A tryptophan, its broad aromatic ring carried on a strand, is the most distinctive residue of this site on an Eikenella internalin (the sequence may be a single domain). The binder is a helical miniprotein of 71 residues. Every structure here is modelled, and every gain, loss or tie is calculated rather than measured.

Target: MVDFANLAAYPELPYLQIEHDLESPEFINTDALYRFEQLETLVIGQPIDIDLSQLPALKDLRMAYNKKIRNIGQCTRLERLYLWSYKGKDLTEFQNLTRLKDLLLVRPSVCTLNGIENLTALETIDISYARSLNDVSALHRLQEKYQVKNIALPEKFHDEEFWQQ

Starting binder: MDEIKELALEYLGSDRKTRKEILLKIAALKGIKPKSKEEEKEIRKEMREYVKEQLKKLKGGKEFFKDMFNR

The predicted pose of the binder on its target:
């Protein structure tokens, strides 16, 4: 049994990684994480029951998607999101992440990139293993306003004009 | 080979019970079958390390598994 209340001794903790451990006991008192006012980076390797919007300083989130890990789209301080197995059909959940600089999606279920059109802080978008993705027009609309510096998409989109200037 | 890759991609987003099942499926695909509960636990540990190494080769996977002291 892992008790997050034991971390209360370290209130200035800037970084926490929760490993994908097969032998992990149940996690308890996960709401203790909400008291870490300096916690900027969180890596979640296995599902925990947490409301991410209650993390006061979160800027860098790396996680595998799970329904227990809630409210990613309300973490408006986020600058980096590395998200594995996202189940949404588009990216509208992320439309308010206006500070987001780096978006990495691995194995997302998205069909479109709708939701990113106004993410004008975005420097990197990197999407891999996106088998259902068939519409990247939202990225074209974003590029009309602001140039994303680093774009990596599935091979079927390599003919798009993002890279030719 | 594609089946093992698909199971590894599913692994990270799965709960603990499902992850254990995935590891035994991968072991079975590699021809490894446990003969006891103790051997099953050891095989799952081996398959977890195998899956971790496969995921590190994927784009973005290395960043996901680096420890807090990795600079």

Each trial makes replacements in the working design, the best binder so far, and is compared with it.

What does Gly13Ser + Arg19Gln + Leu55Lys + Lys59Val do to the starting binder?

Prediction: It weakens binding. The variant cannot be placed reliably, so only the old contacts are known. Arg19 hydrogen-bonds to the backbone of target Gly45, Leu55 rests against target Trp84, and Lys59 forms a salt bridge with target Asp126. Any of these could be disrupted.

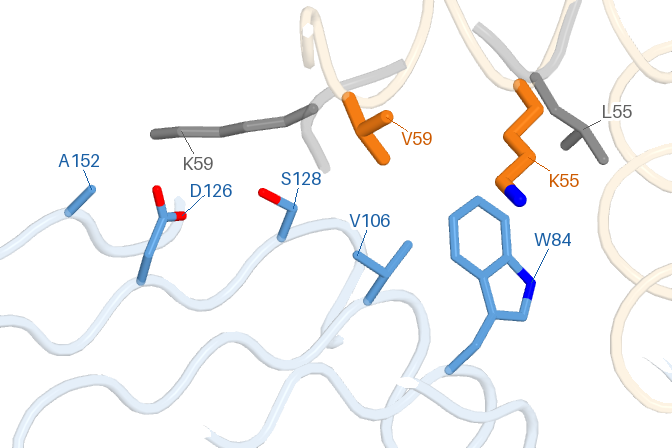
Lys59Val and Leu55Lys overlaid on the earlier pose near target Trp84 and Asp126, with old side chains gray, new ones orange and target residues blue. Throughout, dashed lines are the polar contacts of just the one model drawn; only those that persist from model to model count as bonds in the text.

How does Glu6Tyr + Leu9Phe + Glu10Met + Gly61Phe fare?

Prediction: The variant ranks lower, and its pose is uncertain. In helix 1, Glu6 pairs with target Arg131, while Leu9 lies against target Trp84 and Arg107. Aromatic rings here, or at Gly61 beside the target tryptophan, may crowd the interface.

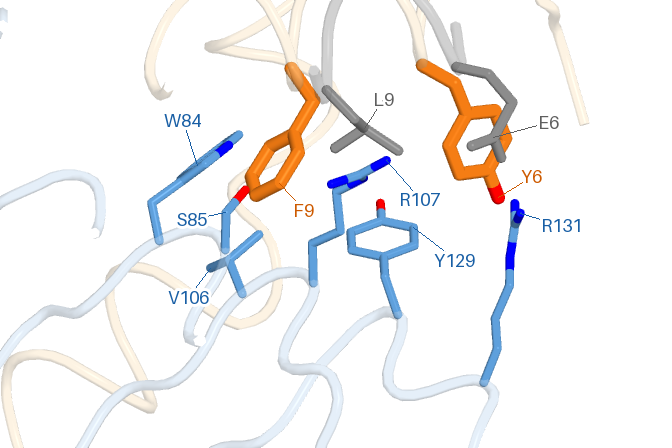
Leu9Phe and Glu6Tyr overlaid on the earlier pose near target Trp84, Arg107 and Arg131.

What follows from Asp15Tyr + Lys20Glu + Arg48Gly + Lys59Pro?

Prediction: Affinity falls, and no dependable complex emerges. Of these residues, only Lys59 has a firm contact, with target Asp126. Glycine could also loosen helix 3, but the causes cannot be separated.

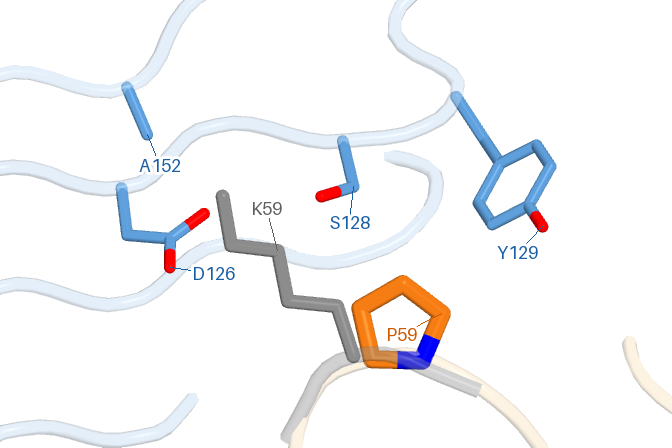
Lys59Pro with target Asp126, Ser128 and Tyr129.

What happens when helix 1 takes Leu9Val + Glu10Lys + Tyr11Leu + Leu12Gly?

Prediction: The binder holds more weakly, with no clear placement. Both leucines touch target Trp84, so shortening one and removing the other's side chain plausibly uncovers the ring.

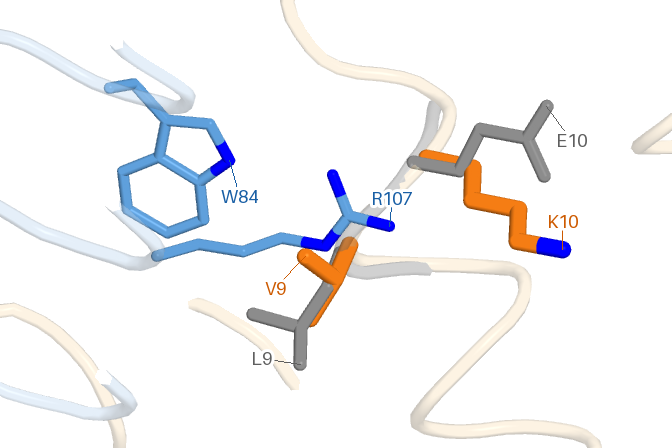
Leu9Val and Glu10Lys overlaid on the earlier pose near target Trp84 and Arg107.

What does Leu9Lys do alone?

Prediction: It impairs binding and leaves the pose unresolved. Leucine offers a branched, nonpolar surface to target Trp84 and Arg107. Lysine probably fits less well and brings a positive charge near that arginine.

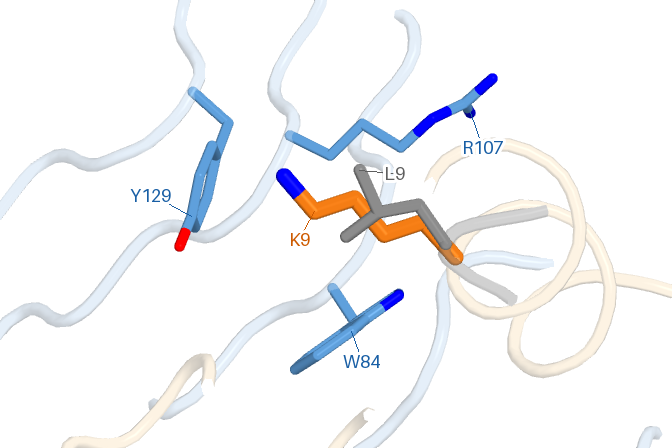
Leu9Lys overlaid on the earlier pose near target Trp84, Arg107 and Tyr129.

How does Arg44Phe, in helix 3, compare?

Prediction: Affinity is about the same. Arginine only grazes target Glu23, and phenylalanine finds no lasting partner. Elsewhere, Arg16 loses its hydrogen bond to target Ser24 and Arg19 its contact with target Gln46, at no evident cost. The replacement is not kept.

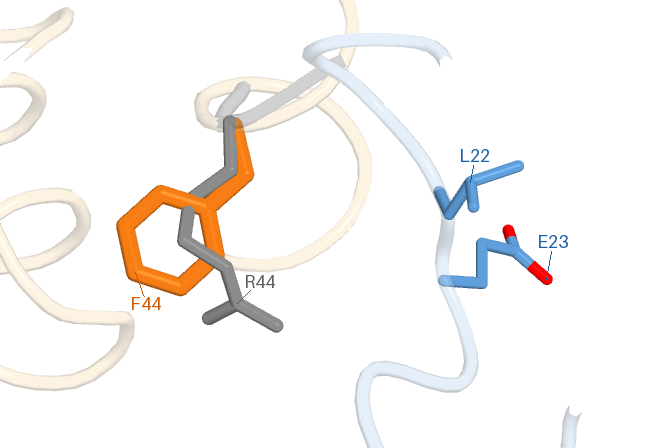
Arg44Phe with target Leu22 and Glu23.

What about Leu58Pro, in the loop after helix 3?

Prediction: Binding weakens, and the complex becomes uncertain. Leu58 reaches target Trp84 and Tyr129. Proline has less reach and restricts the backbone, either of which could spoil the fit against these rings.

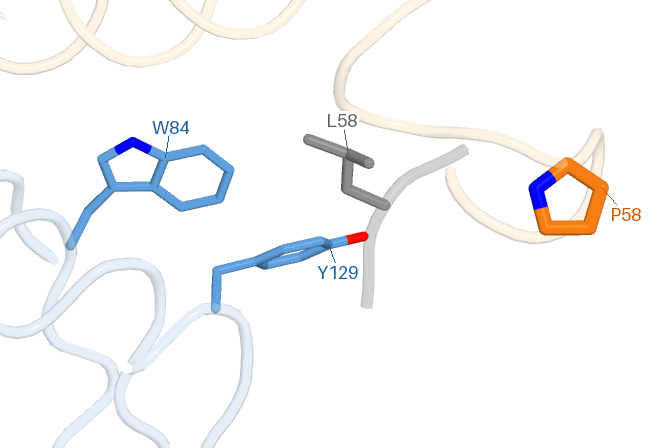
Leu58Pro overlaid on the earlier pose near target Trp84 and Tyr129.

Where does Leu9Arg + Leu23Phe + Leu58Thr + Lys59Gly land?

Prediction: It ranks lower, without a trustworthy pose. Two leucines touching target Trp84 become more polar, and the side chain paired with target Asp126 disappears. The result agrees with the single replacements at positions 9 and 58.

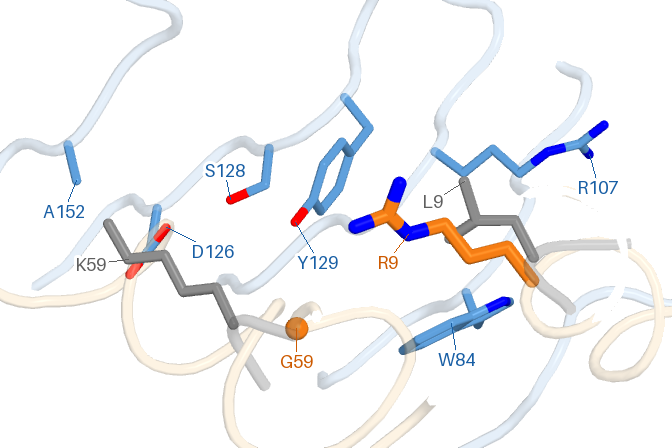
Lys59Gly and Leu9Arg overlaid on the earlier pose near target Trp84, Arg107 and Asp126.

What does Lys5Glu + Glu6Val + Arg16His + Lys59Pro do?

Prediction: The variant binds far more tightly and becomes the working design. Val6 exchanges the salt bridge with target Arg131 for contact with target Arg107, and Pro59 leaves target Asp126 for the nonpolar target Val106. His16 leans on target Ser24, which now hydrogen-bonds to Lys20, while Glu5 has no steady partner. Close packing may be worth more here than exposed charge pairs. Still, Lys59Pro also appeared in a losing combination, and no single replacement can take the credit.

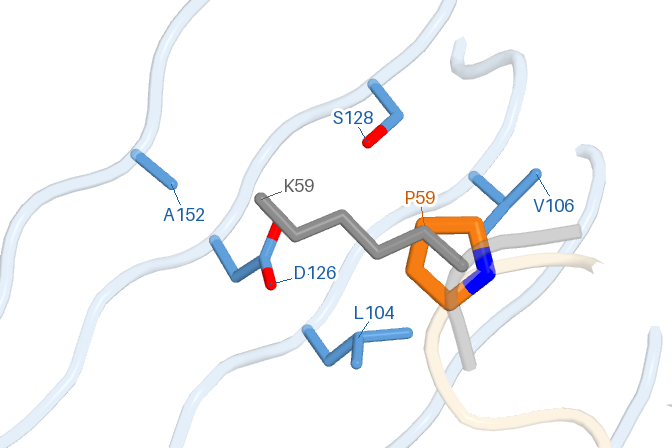
Lys59Pro with target Leu104, Val106 and Asp126.

How does this design respond to Leu12Pro + Ser14Ala + His16Lys + Pro59Trp?

Prediction: Affinity falls steeply, and the binder has no settled position. Leu12 sits against target Ala64 and Trp84, and proline could distort its helix. Tryptophan may also be too large for the place Pro59 occupies beside target Val106.

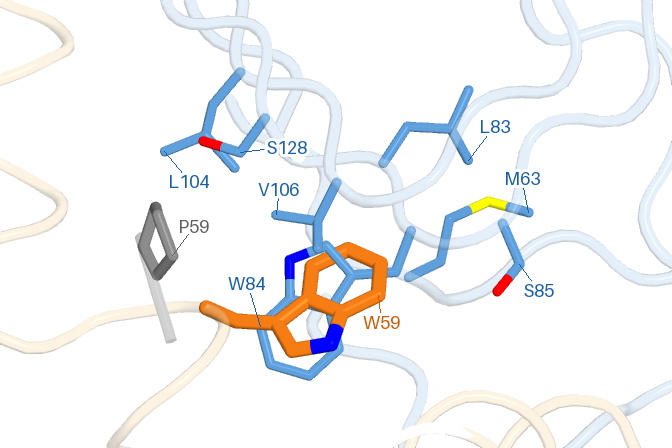
Pro59Trp overlaid on the earlier pose near target Trp84, Leu104 and Val106.

What is the effect of Leu12Ile?

Prediction: It strengthens binding and is carried forward. Isoleucine keeps the contact with target Trp84 and trades target Ala64 for target His20 and Gly45. Phe64 also gains contact with target Ile44. The two side chains are equal in size, so the different branching probably fits better, enough to outweigh Glu49 coming near the like-charged target Asp21.

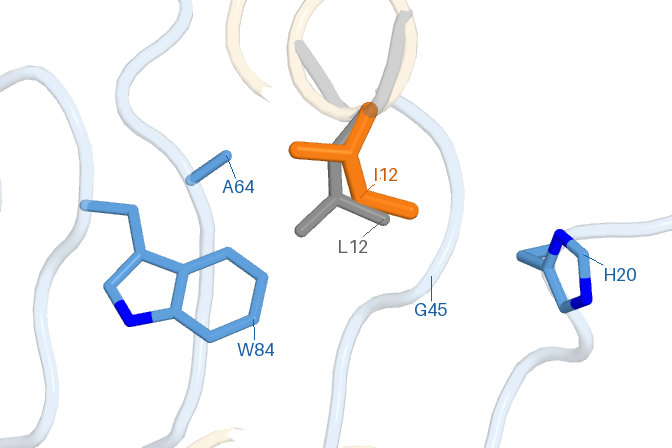
Leu12Ile with target His20, Gly45, Ala64 and Trp84.

What comes of Asp15Ile + Arg44Ile + Leu55Phe + Phe64Tyr?

Prediction: Binding is greatly impaired, with no reliable pose. Phe64 nestles among target Val43, Ile44, Arg62, Met63 and Trp84, where an added hydroxyl may be hard to bury. The variant also enlarges Leu55 beside target Trp84 and removes the salt bridge Arg44 now makes with target Glu23.

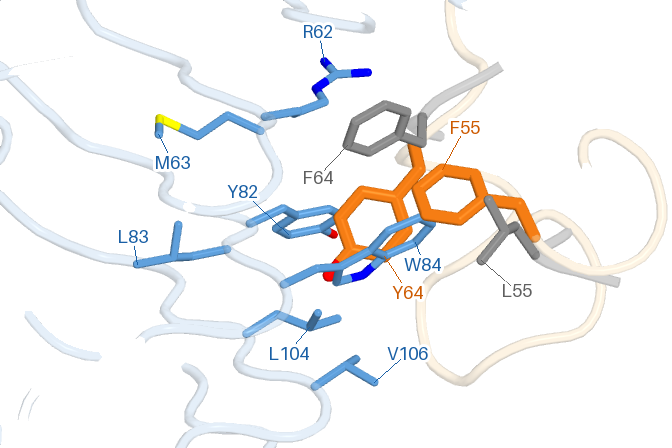
Phe64Tyr and Leu55Phe overlaid on the earlier pose near target Arg62, Met63 and Trp84.

Does the charge reversal Glu42Lys, in helix 3, matter?

Prediction: The ranking is essentially unchanged. Neither side chain engages the target steadily, which may explain the tolerance, although Arg48 gains contact with target Glu23. The working design keeps Glu42.

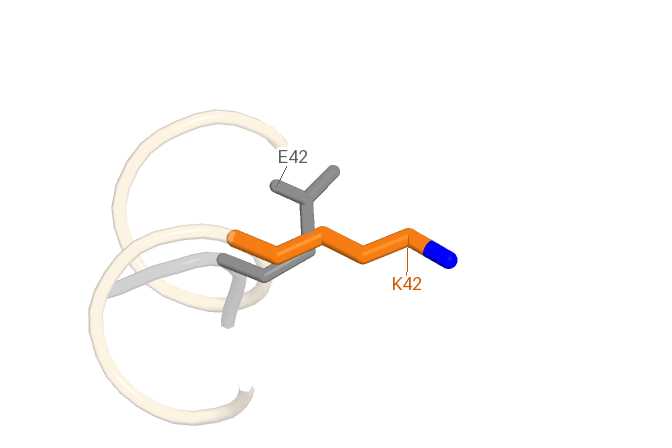
Glu42Lys, with no target residue close enough to draw.

How does His16Trp + Lys30Gln + Phe69Asn + Arg71Leu fare?

Prediction: Affinity rises, and this becomes the working design. Histidine touches target Ser24 and Pro25, and the larger tryptophan extends along that loop to target Glu23. Arg48 gains a salt bridge with target Asp21 in place of a backbone hydrogen bond, while Lys20 lets go of the loop. The other new residues make little or no contact, so Trp16 is the likeliest contributor, though it is not tested alone.

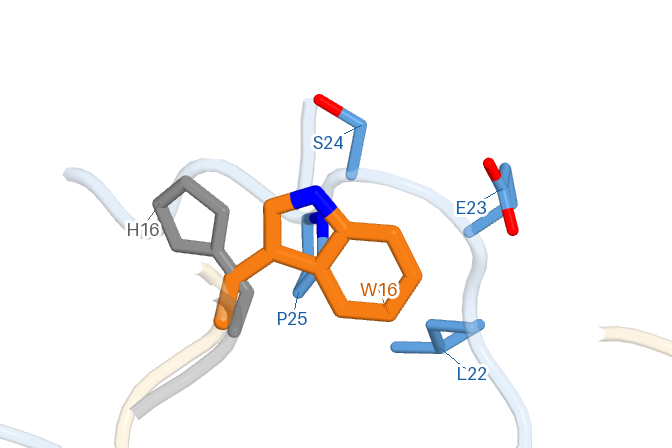
His16Trp with target Glu23, Ser24 and Pro25.

What happens with Leu9His + Tyr11Leu + Arg19Gln + Arg44Met?

Prediction: The variant binds much more weakly. His9 keeps leucine's partners and adds target Tyr129 and a backbone hydrogen bond to target Trp84. However, Leu11 loses tyrosine's hydrogen bonds to target His20, Gln19 no longer reaches target Gly45 or Gln46, and Met44 cannot pair with target Glu23. Ile12 also slips away from target His20 and Gly45. These losses appear to outweigh the new contacts.

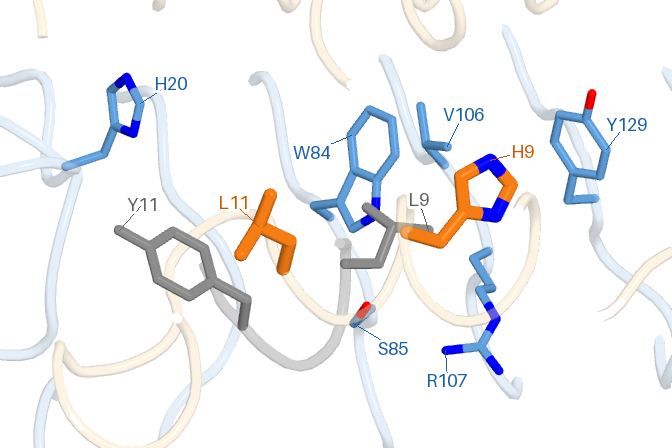
Leu9His and Tyr11Leu with target His20, Trp84, Arg107 and Tyr129.

What does Lys41Glu + Gly61Asn + Phe64Leu + Phe65Leu do?

Prediction: It ranks far lower and cannot be positioned with confidence. Leucines may underfill the spaces held by Phe64, beside target Met63 and Trp84, and Phe65, against target His20. Glu41 could also repel target Glu23, which the lysine touches.

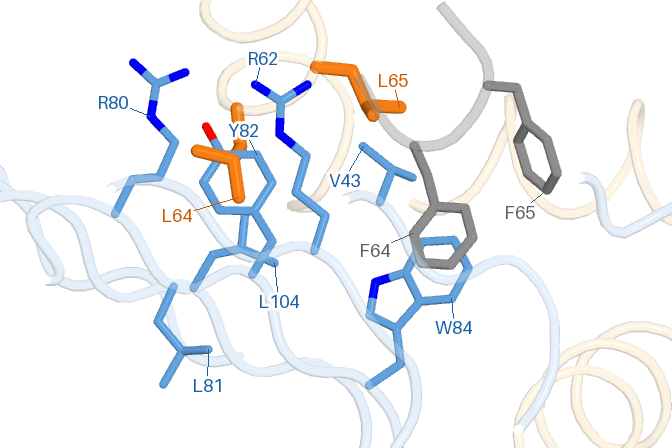
Phe64Leu and Phe65Leu overlaid on the earlier pose near target Val43, Arg62 and Trp84.

What results from Asp15Glu + Trp16Met + Phe64Met + Phe65Tyr?

Prediction: Binding weakens sharply. Met64 retains target Arg62, Met63 and Trp84 but loses target Val43, Ile44 and Gly45. Met16 gives up target Ser24, and Ile12 parts from target Trp84. Glu15 gains a salt bridge with target Lys68 and Tyr65 of the binder reaches target Trp84, but these apparently cannot make up for the thinner packing.

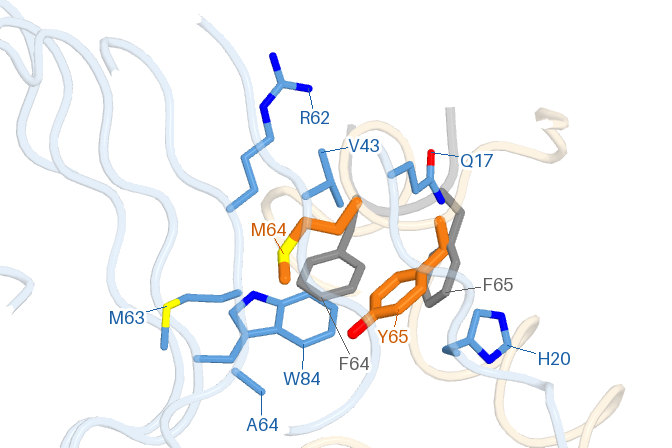
Phe64Met and Phe65Tyr with target His20, Val43, Met63 and Trp84.

The best design overall is the one formed by His16Trp + Lys30Gln + Phe69Asn + Arg71Leu, which also carries Lys5Glu, Glu6Val, Leu12Ile and Lys59Pro. It is predicted to bind far more tightly than the start, with a confidently modelled interface.

Final binder: MDEIEVLALEYIGSDWKTRKEILLKIAALQGIKPKSKEEEKEIRKEMREYVKEQLKKLPGGKEFFKDMNNL

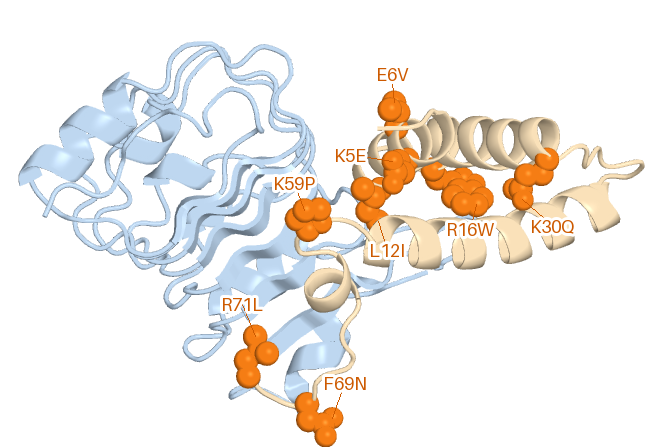
The whole final complex, with the target pale blue, the binder pale orange and side chains that differ from the start as orange spheres.

The predictions favor a binder that surrounds target Trp84 with well-fitted nonpolar side chains: leucine at binder positions 9 and 55, isoleucine at 12 and phenylalanine at 64. Single replacements support Leu9, Ile12 and Leu58. Evidence from combinations favors Phe64, compact Val6 and Pro59 against target Arg107 and Val106 respectively, and a broad ring at 16 along the target loop from Glu23 to Pro25.

Polar contacts complete the modelled interface. Binder Tyr11 and Arg19 hydrogen-bond to target His20, Arg44 and Arg48 meet the acidic target loop, and Glu63 pairs with target Arg62, though their individual worth is not established. The predictions argue against positive charge at binder position 9, proline at 58, glycine or proline at 12, and exchanging Phe64, since every variant carrying one of these ranks lower.